The target is the cyanobacterial phycobilisome degradation protein NblA: MNVISQIAKQALATGYLTLEAEERLRLLLQQTEYGLEDFQAFMLLQKEAMKGRVRQESRELWRSHQHITAAV

The starting binder is a nanobody, numbered sequentially along its chain: QVQLQESGGGLVQPGSSLRLSCAASGFNFDDYLMHWVRQAPGKGPEWVSSISGKYGAKNYATSVKGRFSISRDNPSKTLYLQMNSLRPEDSAVYYCAAIYIGSDSLFGEDGTYRGQGTQVTVSS

This is the structural model for those sequences.
């Protein structure tokens, strides 16, 4: 069972990457053995996130912080 | 300025060995998963191998497992690929690449980098 691929495919399907899922991807890429399917799914997630087709909770929190700071 | 400079390619006969190097600068090398991608003429890019920065976990495509060995030296910010038992099918331009996996948000503008490549040609 390819855990990196599962997380990436779920984020691709929903269009949203949670903080928890992002942290799990980071740790898995650093610490585990993975194969081509995992790597390809991660790279596709990266491409779609950079195009704006997958939203990231971490970046939306950053944008929300900037709006609050600018309003003050 | 981010730079990735590959070297070590060349023309060799089947069964030979080559060692590729990639000198990196302009980013926190330890926060990046480093990897090698190769591209033969008329083909799409093919992932070869990757190595994490913090724990050194290594991963290989099945086509090169047992023949290639990836390593990195974090103090000198250098990535290596030892290629043994080379075959004509290994002929390609080899690119050094980096993916951010540090504590900040993934997939930012500083999220990926790729070098200009080094040519490896294996022929009789």

Nothing here is measured; all structures and effects on binding are a model's predictions.

Does a variant with G102K and G111P, both in the binder's CDR3, outperform the starting design? No, it is predicted to bind far worse. Binder Gly102 hydrogen-bonds through its backbone to target Arg26, and Gly111 grazes target Gln46; the variant has no reliable pose. Lysine may repel the arginine, or proline may distort the loop.

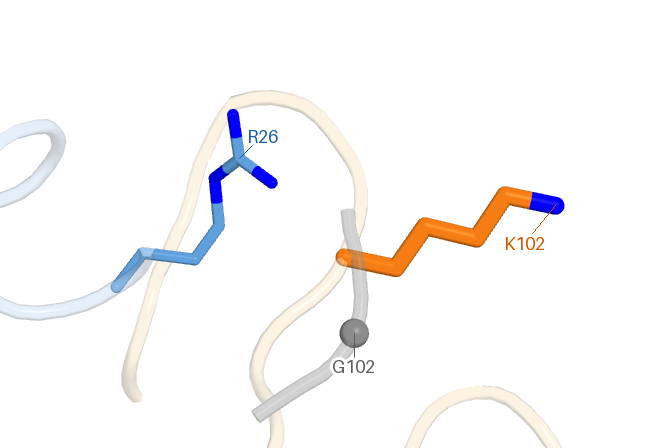
G102K is shown beside target Arg26, with the old residue gray, the new one orange and target residues blue. Only one of the repeated predictions is pictured each time, with dashes for its possible hydrogen bonds; the discussion ignores those that don't recur across predictions.

Is the pair H35W in CDR1 and Y55Q in CDR2 affinity-enhancing, affinity-reducing or affinity-neutral? Affinity-reducing, in the model. Binder His35 rests against target Phe39, while tryptophan also reaches Leu29, Tyr34, Phe42 and Met43. Binder Gln55, however, loses the tyrosine's packing against target Gln30 and Gln31. That loss, or crowding by tryptophan, may outweigh the added contacts.

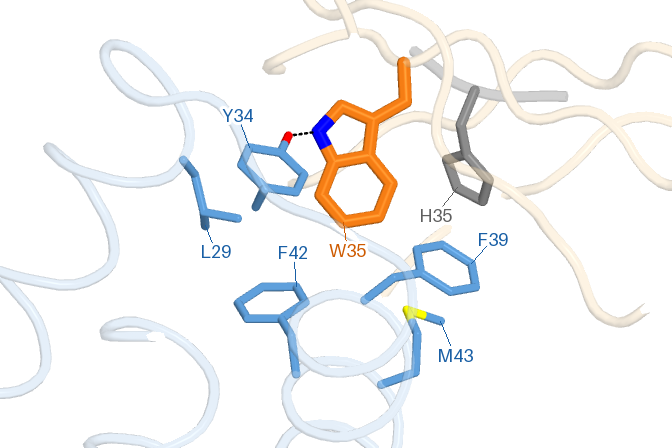
H35W is shown with target Leu29, Tyr34, Phe39, Phe42 and Met43.

Would you agree that S50R in CDR2, with G102E, improves on the current lead, still the starting design? Disagree; predicted binding is far worse. Binder Ser50 and Gly102 hydrogen-bond to target Tyr34 and Arg26 respectively, and the variant cannot be placed with confidence. Long, charged side chains may not fit where these small residues sit.

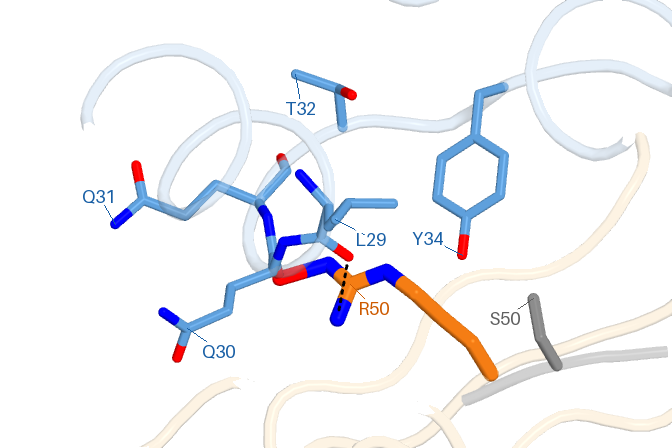
S50R is shown with target Leu29, Gln30, Gln31, Thr32 and Tyr34.

Does F107D in CDR3 outperform the current lead? No, its computed binding falls far short. Binder Phe107 nestles among target Leu17, Phe42, Leu45, Gln46, Ala49 and Gln56. Aspartate yields no convincing pose, probably because burying a charge in this largely hydrophobic pocket is costly.

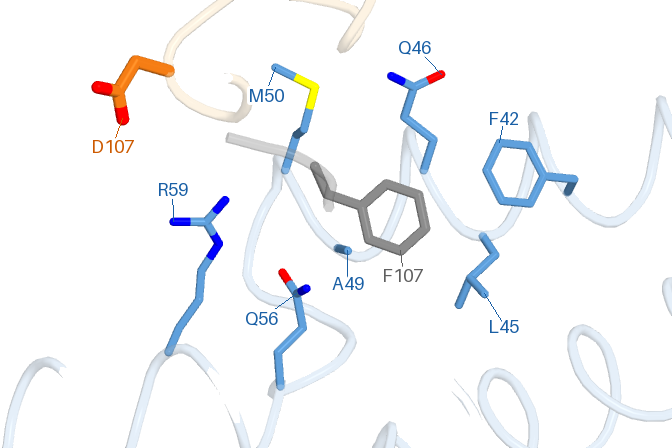
F107D, laid onto the earlier design's pose, is shown near target Phe42, Leu45, Gln46 and Ala49.

Does F107G enhance affinity, reduce it or leave it unchanged? It greatly reduces predicted affinity. Glycine makes a backbone hydrogen bond to target Arg59, but binder Leu106 loses its own, and all the ring's packing disappears. Even without a charge, leaving the pocket empty appears costly.

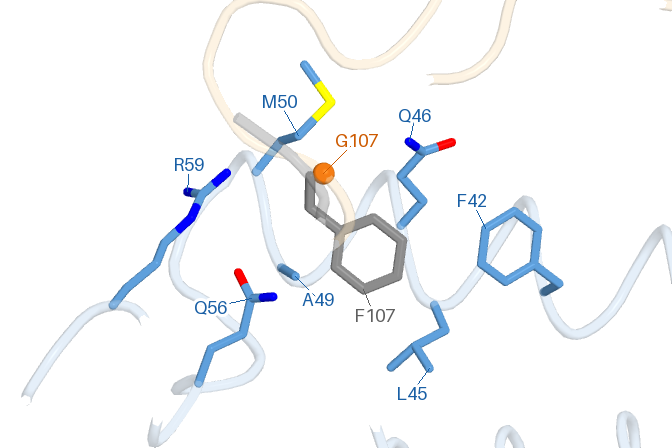
F107G is shown with target Phe42, Leu45, Gln46, Ala49 and Arg59.

Would you agree that S103D with G111N, both in CDR3, makes a better binder? Agree; it is predicted to bind better and becomes the current lead. Binder Asn111 lies against target Gln46, which glycine only grazed, while position 103 still just brushes target Arg26. Pairing two amides may help, as may an acid near arginine, but this step cannot separate them.

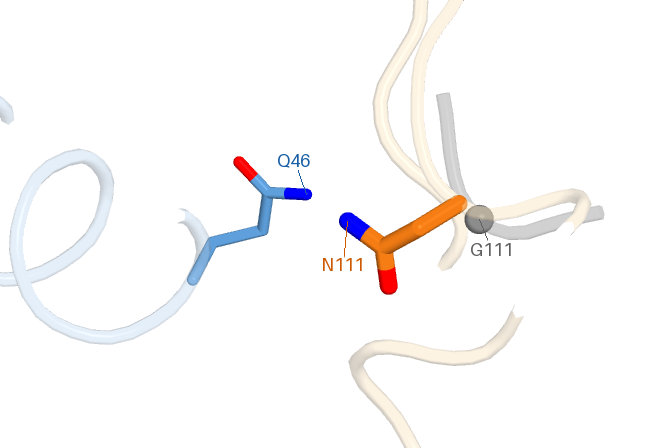
G111N is shown beside target Gln46.

Does the variant with Y55E and F107L outperform this new lead? No, it underperforms in the prediction. Binder Glu55 keeps contact with target Gln30 and Gln31, and Leu107 retains the pocket contacts while adding backbone hydrogen bonds to target Gln56 and Arg59. The contacts do not explain the decline, though leucine may fill the pocket less fully.

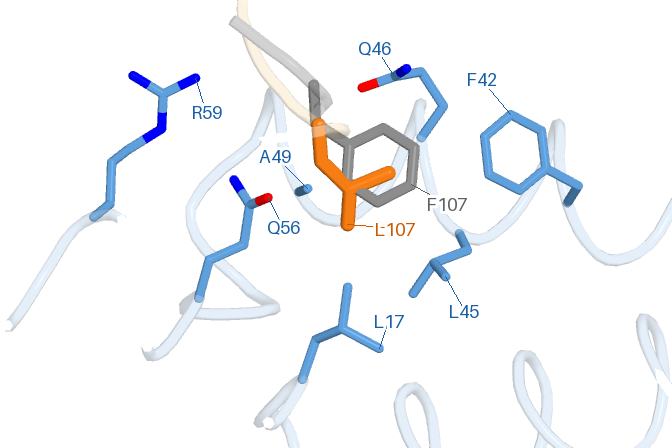
F107L is shown with target Leu17, Phe42, Leu45, Gln56 and Arg59.

How would you categorise F107D, now made alongside Asp103 and Asn111: enhancing, reducing or neutral? Strongly affinity-reducing, as modelled. Phenylalanine's pocket packing again gives way to an uncertain pose, so the adopted mutations apparently cannot compensate for losing the ring.

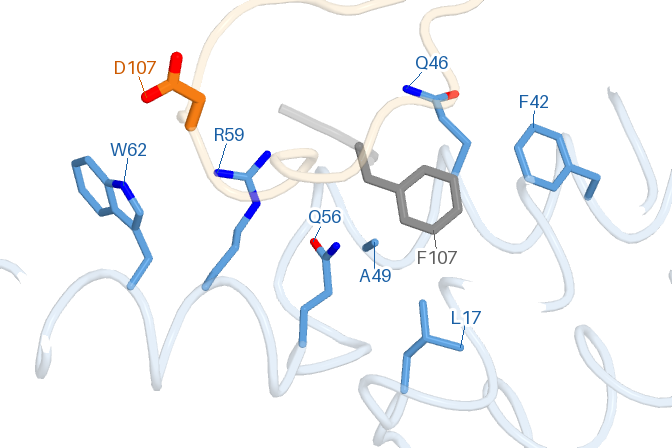
F107D, laid onto the earlier design's pose, is shown near target Leu17, Phe42, Gln46 and Ala49.

Would you agree that D103L in CDR3 improves on the current lead? Disagree; it is expected to bind far worse. Both side chains only skim target Arg26, so direct contacts offer no explanation. Aspartate may supply longer-range attraction to the arginine, or suit an exposed loop position better than greasy leucine.

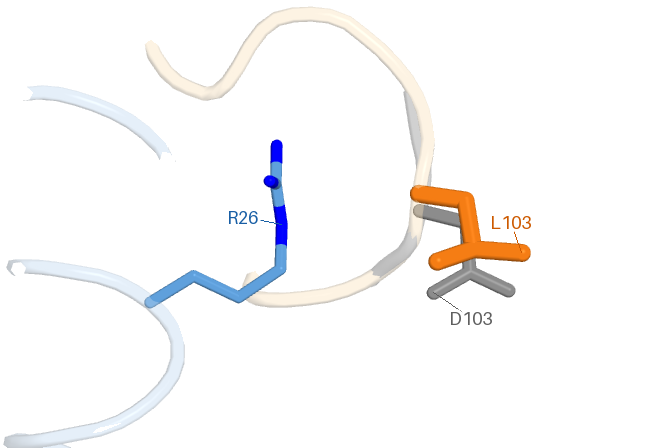
D103L is shown beside target Arg26.

Does S52F in CDR2 outperform the current lead? Yes, predicted binding improves, and the mutation is carried forward. Binder Ser52 touches target Gln30 and hydrogen-bonds to its backbone; phenylalanine keeps only the packing. Binder Ser105 gains a backbone hydrogen bond to target Arg59, while binder Leu33 and Tyr55 lose contact with target Leu29 and Gln30 respectively. A broad ring against glutamine may more than repay these losses.

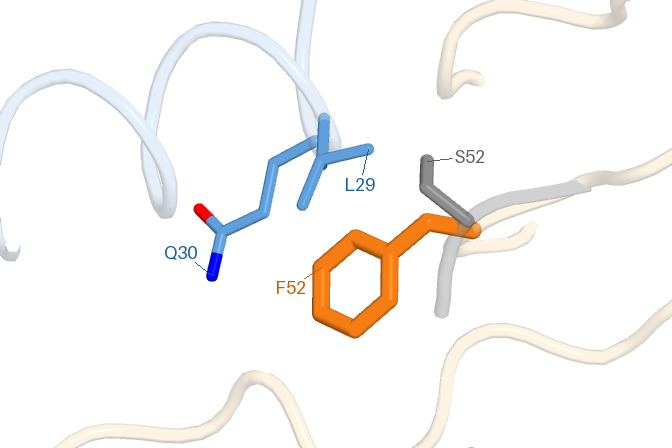
S52F is shown with target Leu29 and Gln30.

Is G108A in CDR3 affinity-enhancing, affinity-reducing or affinity-neutral? About neutral in the model, so it is not kept. Binder Gly108 skims target Met50 and Arg59, and alanine gains a backbone hydrogen bond to the latter. Binder Ser105 and Leu106 lose theirs to that arginine, suggesting an exchange with little net benefit.

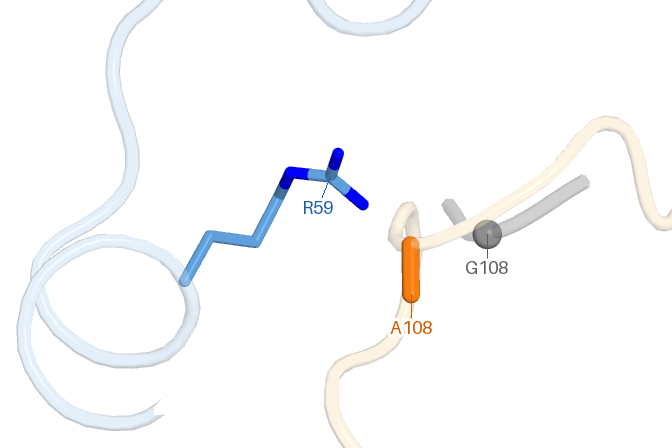
G108A is shown beside target Arg59.

Would you agree that N59T in CDR2 with N111D in CDR3 makes a better binder? Disagree; computed binding is far worse. Binder Asn59 hydrogen-bonds to the backbone of target Thr32 and Tyr34 and lies against Glu33, while binder Asn111 now hydrogen-bonds to target Gln46. The variant has no dependable pose. Threonine may be too short to bridge the target loop, and aspartate lacks the amide's hydrogen-bond donor.

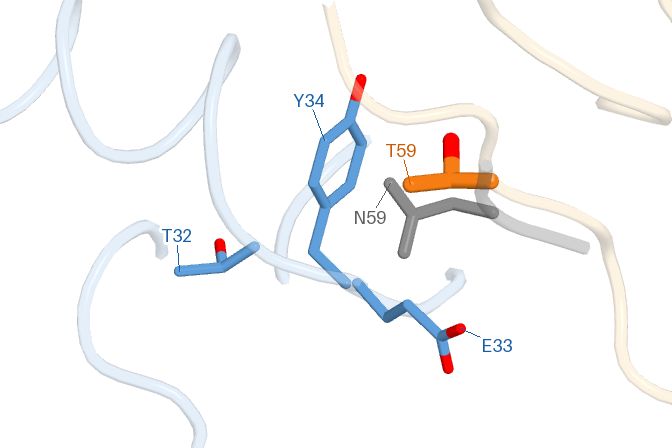
N59T is shown with target Thr32, Glu33 and Tyr34.

Does N59D, paired with D104E in CDR3, outperform the current lead? No, it is predicted to underperform badly. In the lead, Asn59 grips the target loop and the Asp104 backbone bonds to target Arg26; the variant's placement is uncertain. An acid beside target Glu33 may be repelled, although the longer side chain at binder position 104 could also contribute.

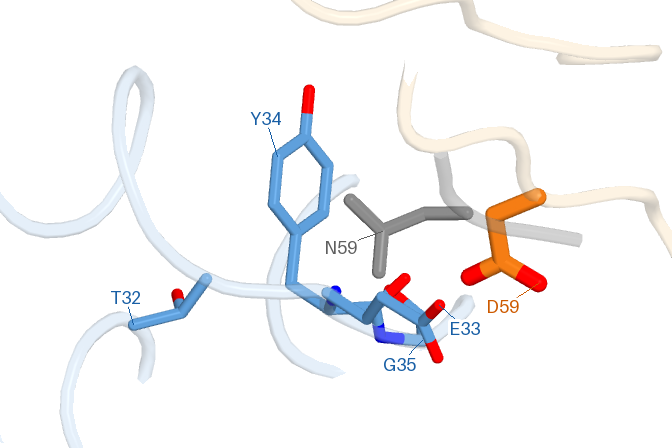
N59D is shown with target Thr32, Glu33, Tyr34 and Gly35.

Does D103Y enhance affinity, reduce it or leave it unchanged? It sharply reduces modelled affinity. Tyrosine, like aspartate, hardly meets target Arg26. Hydrogen bonds appear elsewhere, but binder Ser105 loses its hold on target Arg59, and binder Leu106 leaves target Phe42. Together with D103L, this suggests that bulky, uncharged residues suit the position poorly.

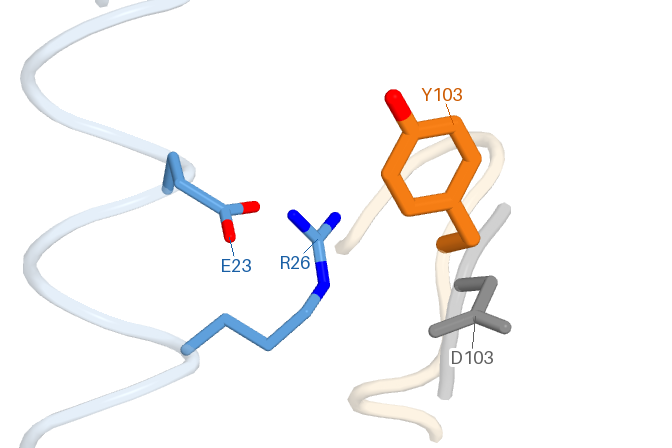
D103Y is shown with target Glu23 and Arg26.

Would you agree that F107W improves on the current lead? Disagree; it is predicted to bind far worse. Tryptophan stays in the pocket and reaches target Glu22 and Leu25 but loses Ala49, while binder Ser105 lets go of target Ser58 and Arg59. The larger ring probably displaces the neighbouring stretch of CDR3.

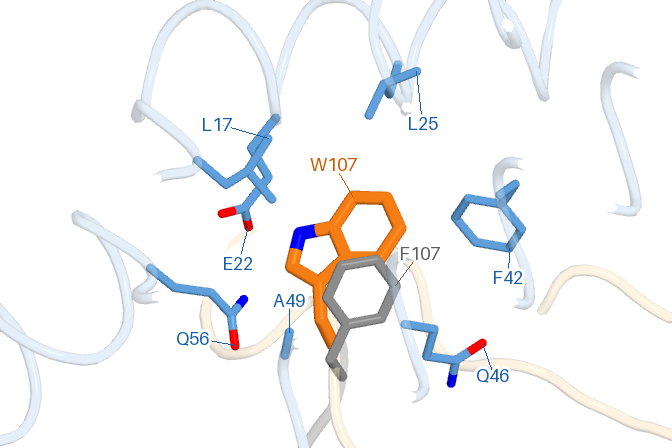
F107W is shown with target Leu17, Glu22, Leu25, Phe42 and Ala49.

Does G102L on its own outperform the current lead? No, expected binding is far weaker. Glycine's backbone hydrogen bond to target Arg26 disappears, and leucine merely brushes Arg26 and Gln30. Despite new contacts elsewhere, binder Leu106 loses target Phe42 and its backbone bond to Arg59. The loop may need glycine's small size or flexibility, consistent with the lysine and glutamate variants.

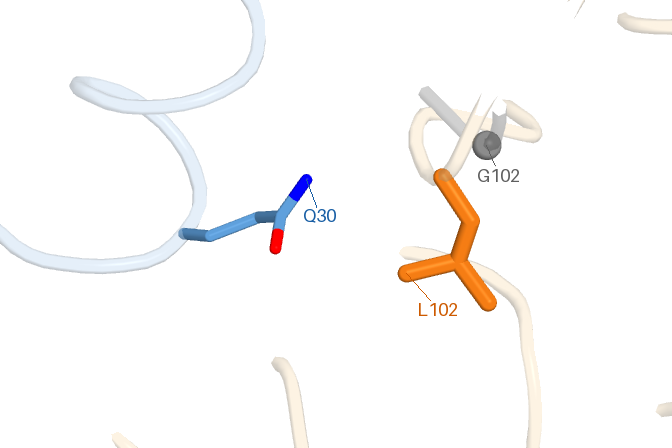
G102L is shown beside target Gln30.

How would you categorise G56T in CDR2 with S105G in CDR3: enhancing, reducing or neutral? Strongly affinity-reducing, by prediction. Binder Ser105 hydrogen-bonds to target Ser58 and Arg59, whereas glycine only grazes Glu22. Binder Thr56 loses a faint contact with target Gln30, and binder Asp104 and Leu106 lose their links to target Arg26 and Phe42 respectively. Removing serine plausibly loosens CDR3, though this step does not isolate it.

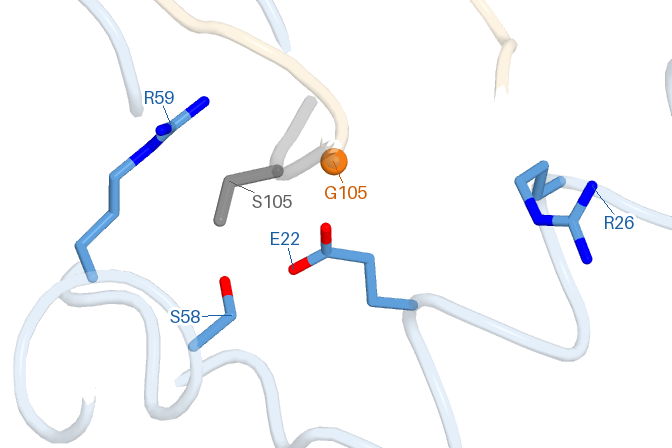
S105G is shown with target Glu22, Arg26, Ser58 and Arg59.

Would you agree that T112A in CDR3 makes a better binder? Agree; it is predicted to bind better and is kept. Threonine and alanine both make only glancing contact with target Gln46, so the contacts leave this gain unexplained.

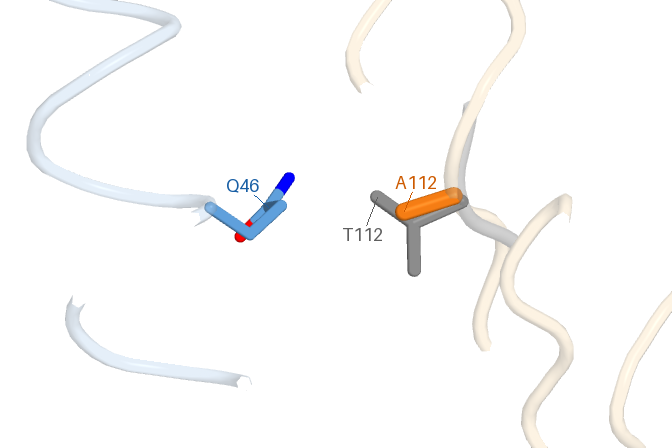
T112A is shown beside target Gln46.

The best design carries S52F, S103D, G111N and T112A, has a confidently modelled interface, and is predicted to bind far better than the start: QVQLQESGGGLVQPGSSLRLSCAASGFNFDDYLMHWVRQAPGKGPEWVSSIFGKYGAKNYATSVKGRFSISRDNPSKTLYLQMNSLRPEDSAVYYCAAIYIGDDSLFGEDNAYRGQGTQVTVSS

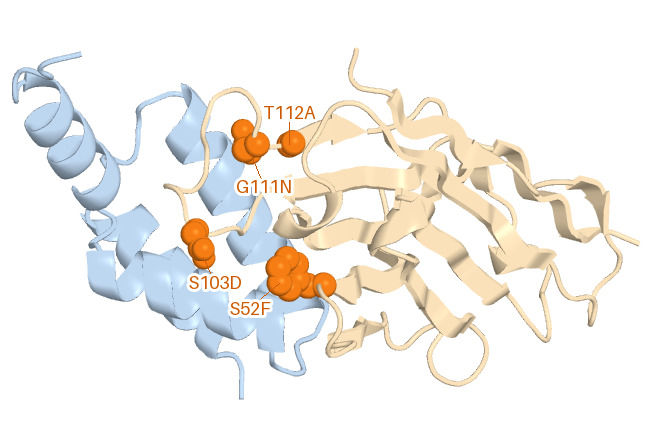
The final complex is shown with the target pale blue, the binder pale orange and the mutated side chains as orange spheres.

The predictions favor a binder anchored by Phe107 in the pocket around target Phe42, Leu45 and Ala49. Aspartate, glycine and tryptophan all fare far worse there, and leucine, tried only with another mutation, shows no benefit. The surrounding CDR3 does best with Gly102 and acidic Asp103 near target Arg26, Ser105 bonding to target Ser58, and Leu106 against target Phe42. Near target Gln46, the favored binder residues are an amide at 111 and a small alanine at 112.

Outside CDR3, the predictions favor aromatic Phe52 against target Gln30, and retain Ser50 and Asn59 for hydrogen bonds to the target loop around Tyr34. Binder His35 and Trp47 cover target Phe39, and binder Lys65 forms a salt bridge with target Glu33. The model disfavors bulk at binder positions 102 and 103 and, on the evidence of paired mutations only, replacing Ser50, Asn59 or Ser105. Extra contacts are no sure gain, especially when they disturb CDR3's existing hold.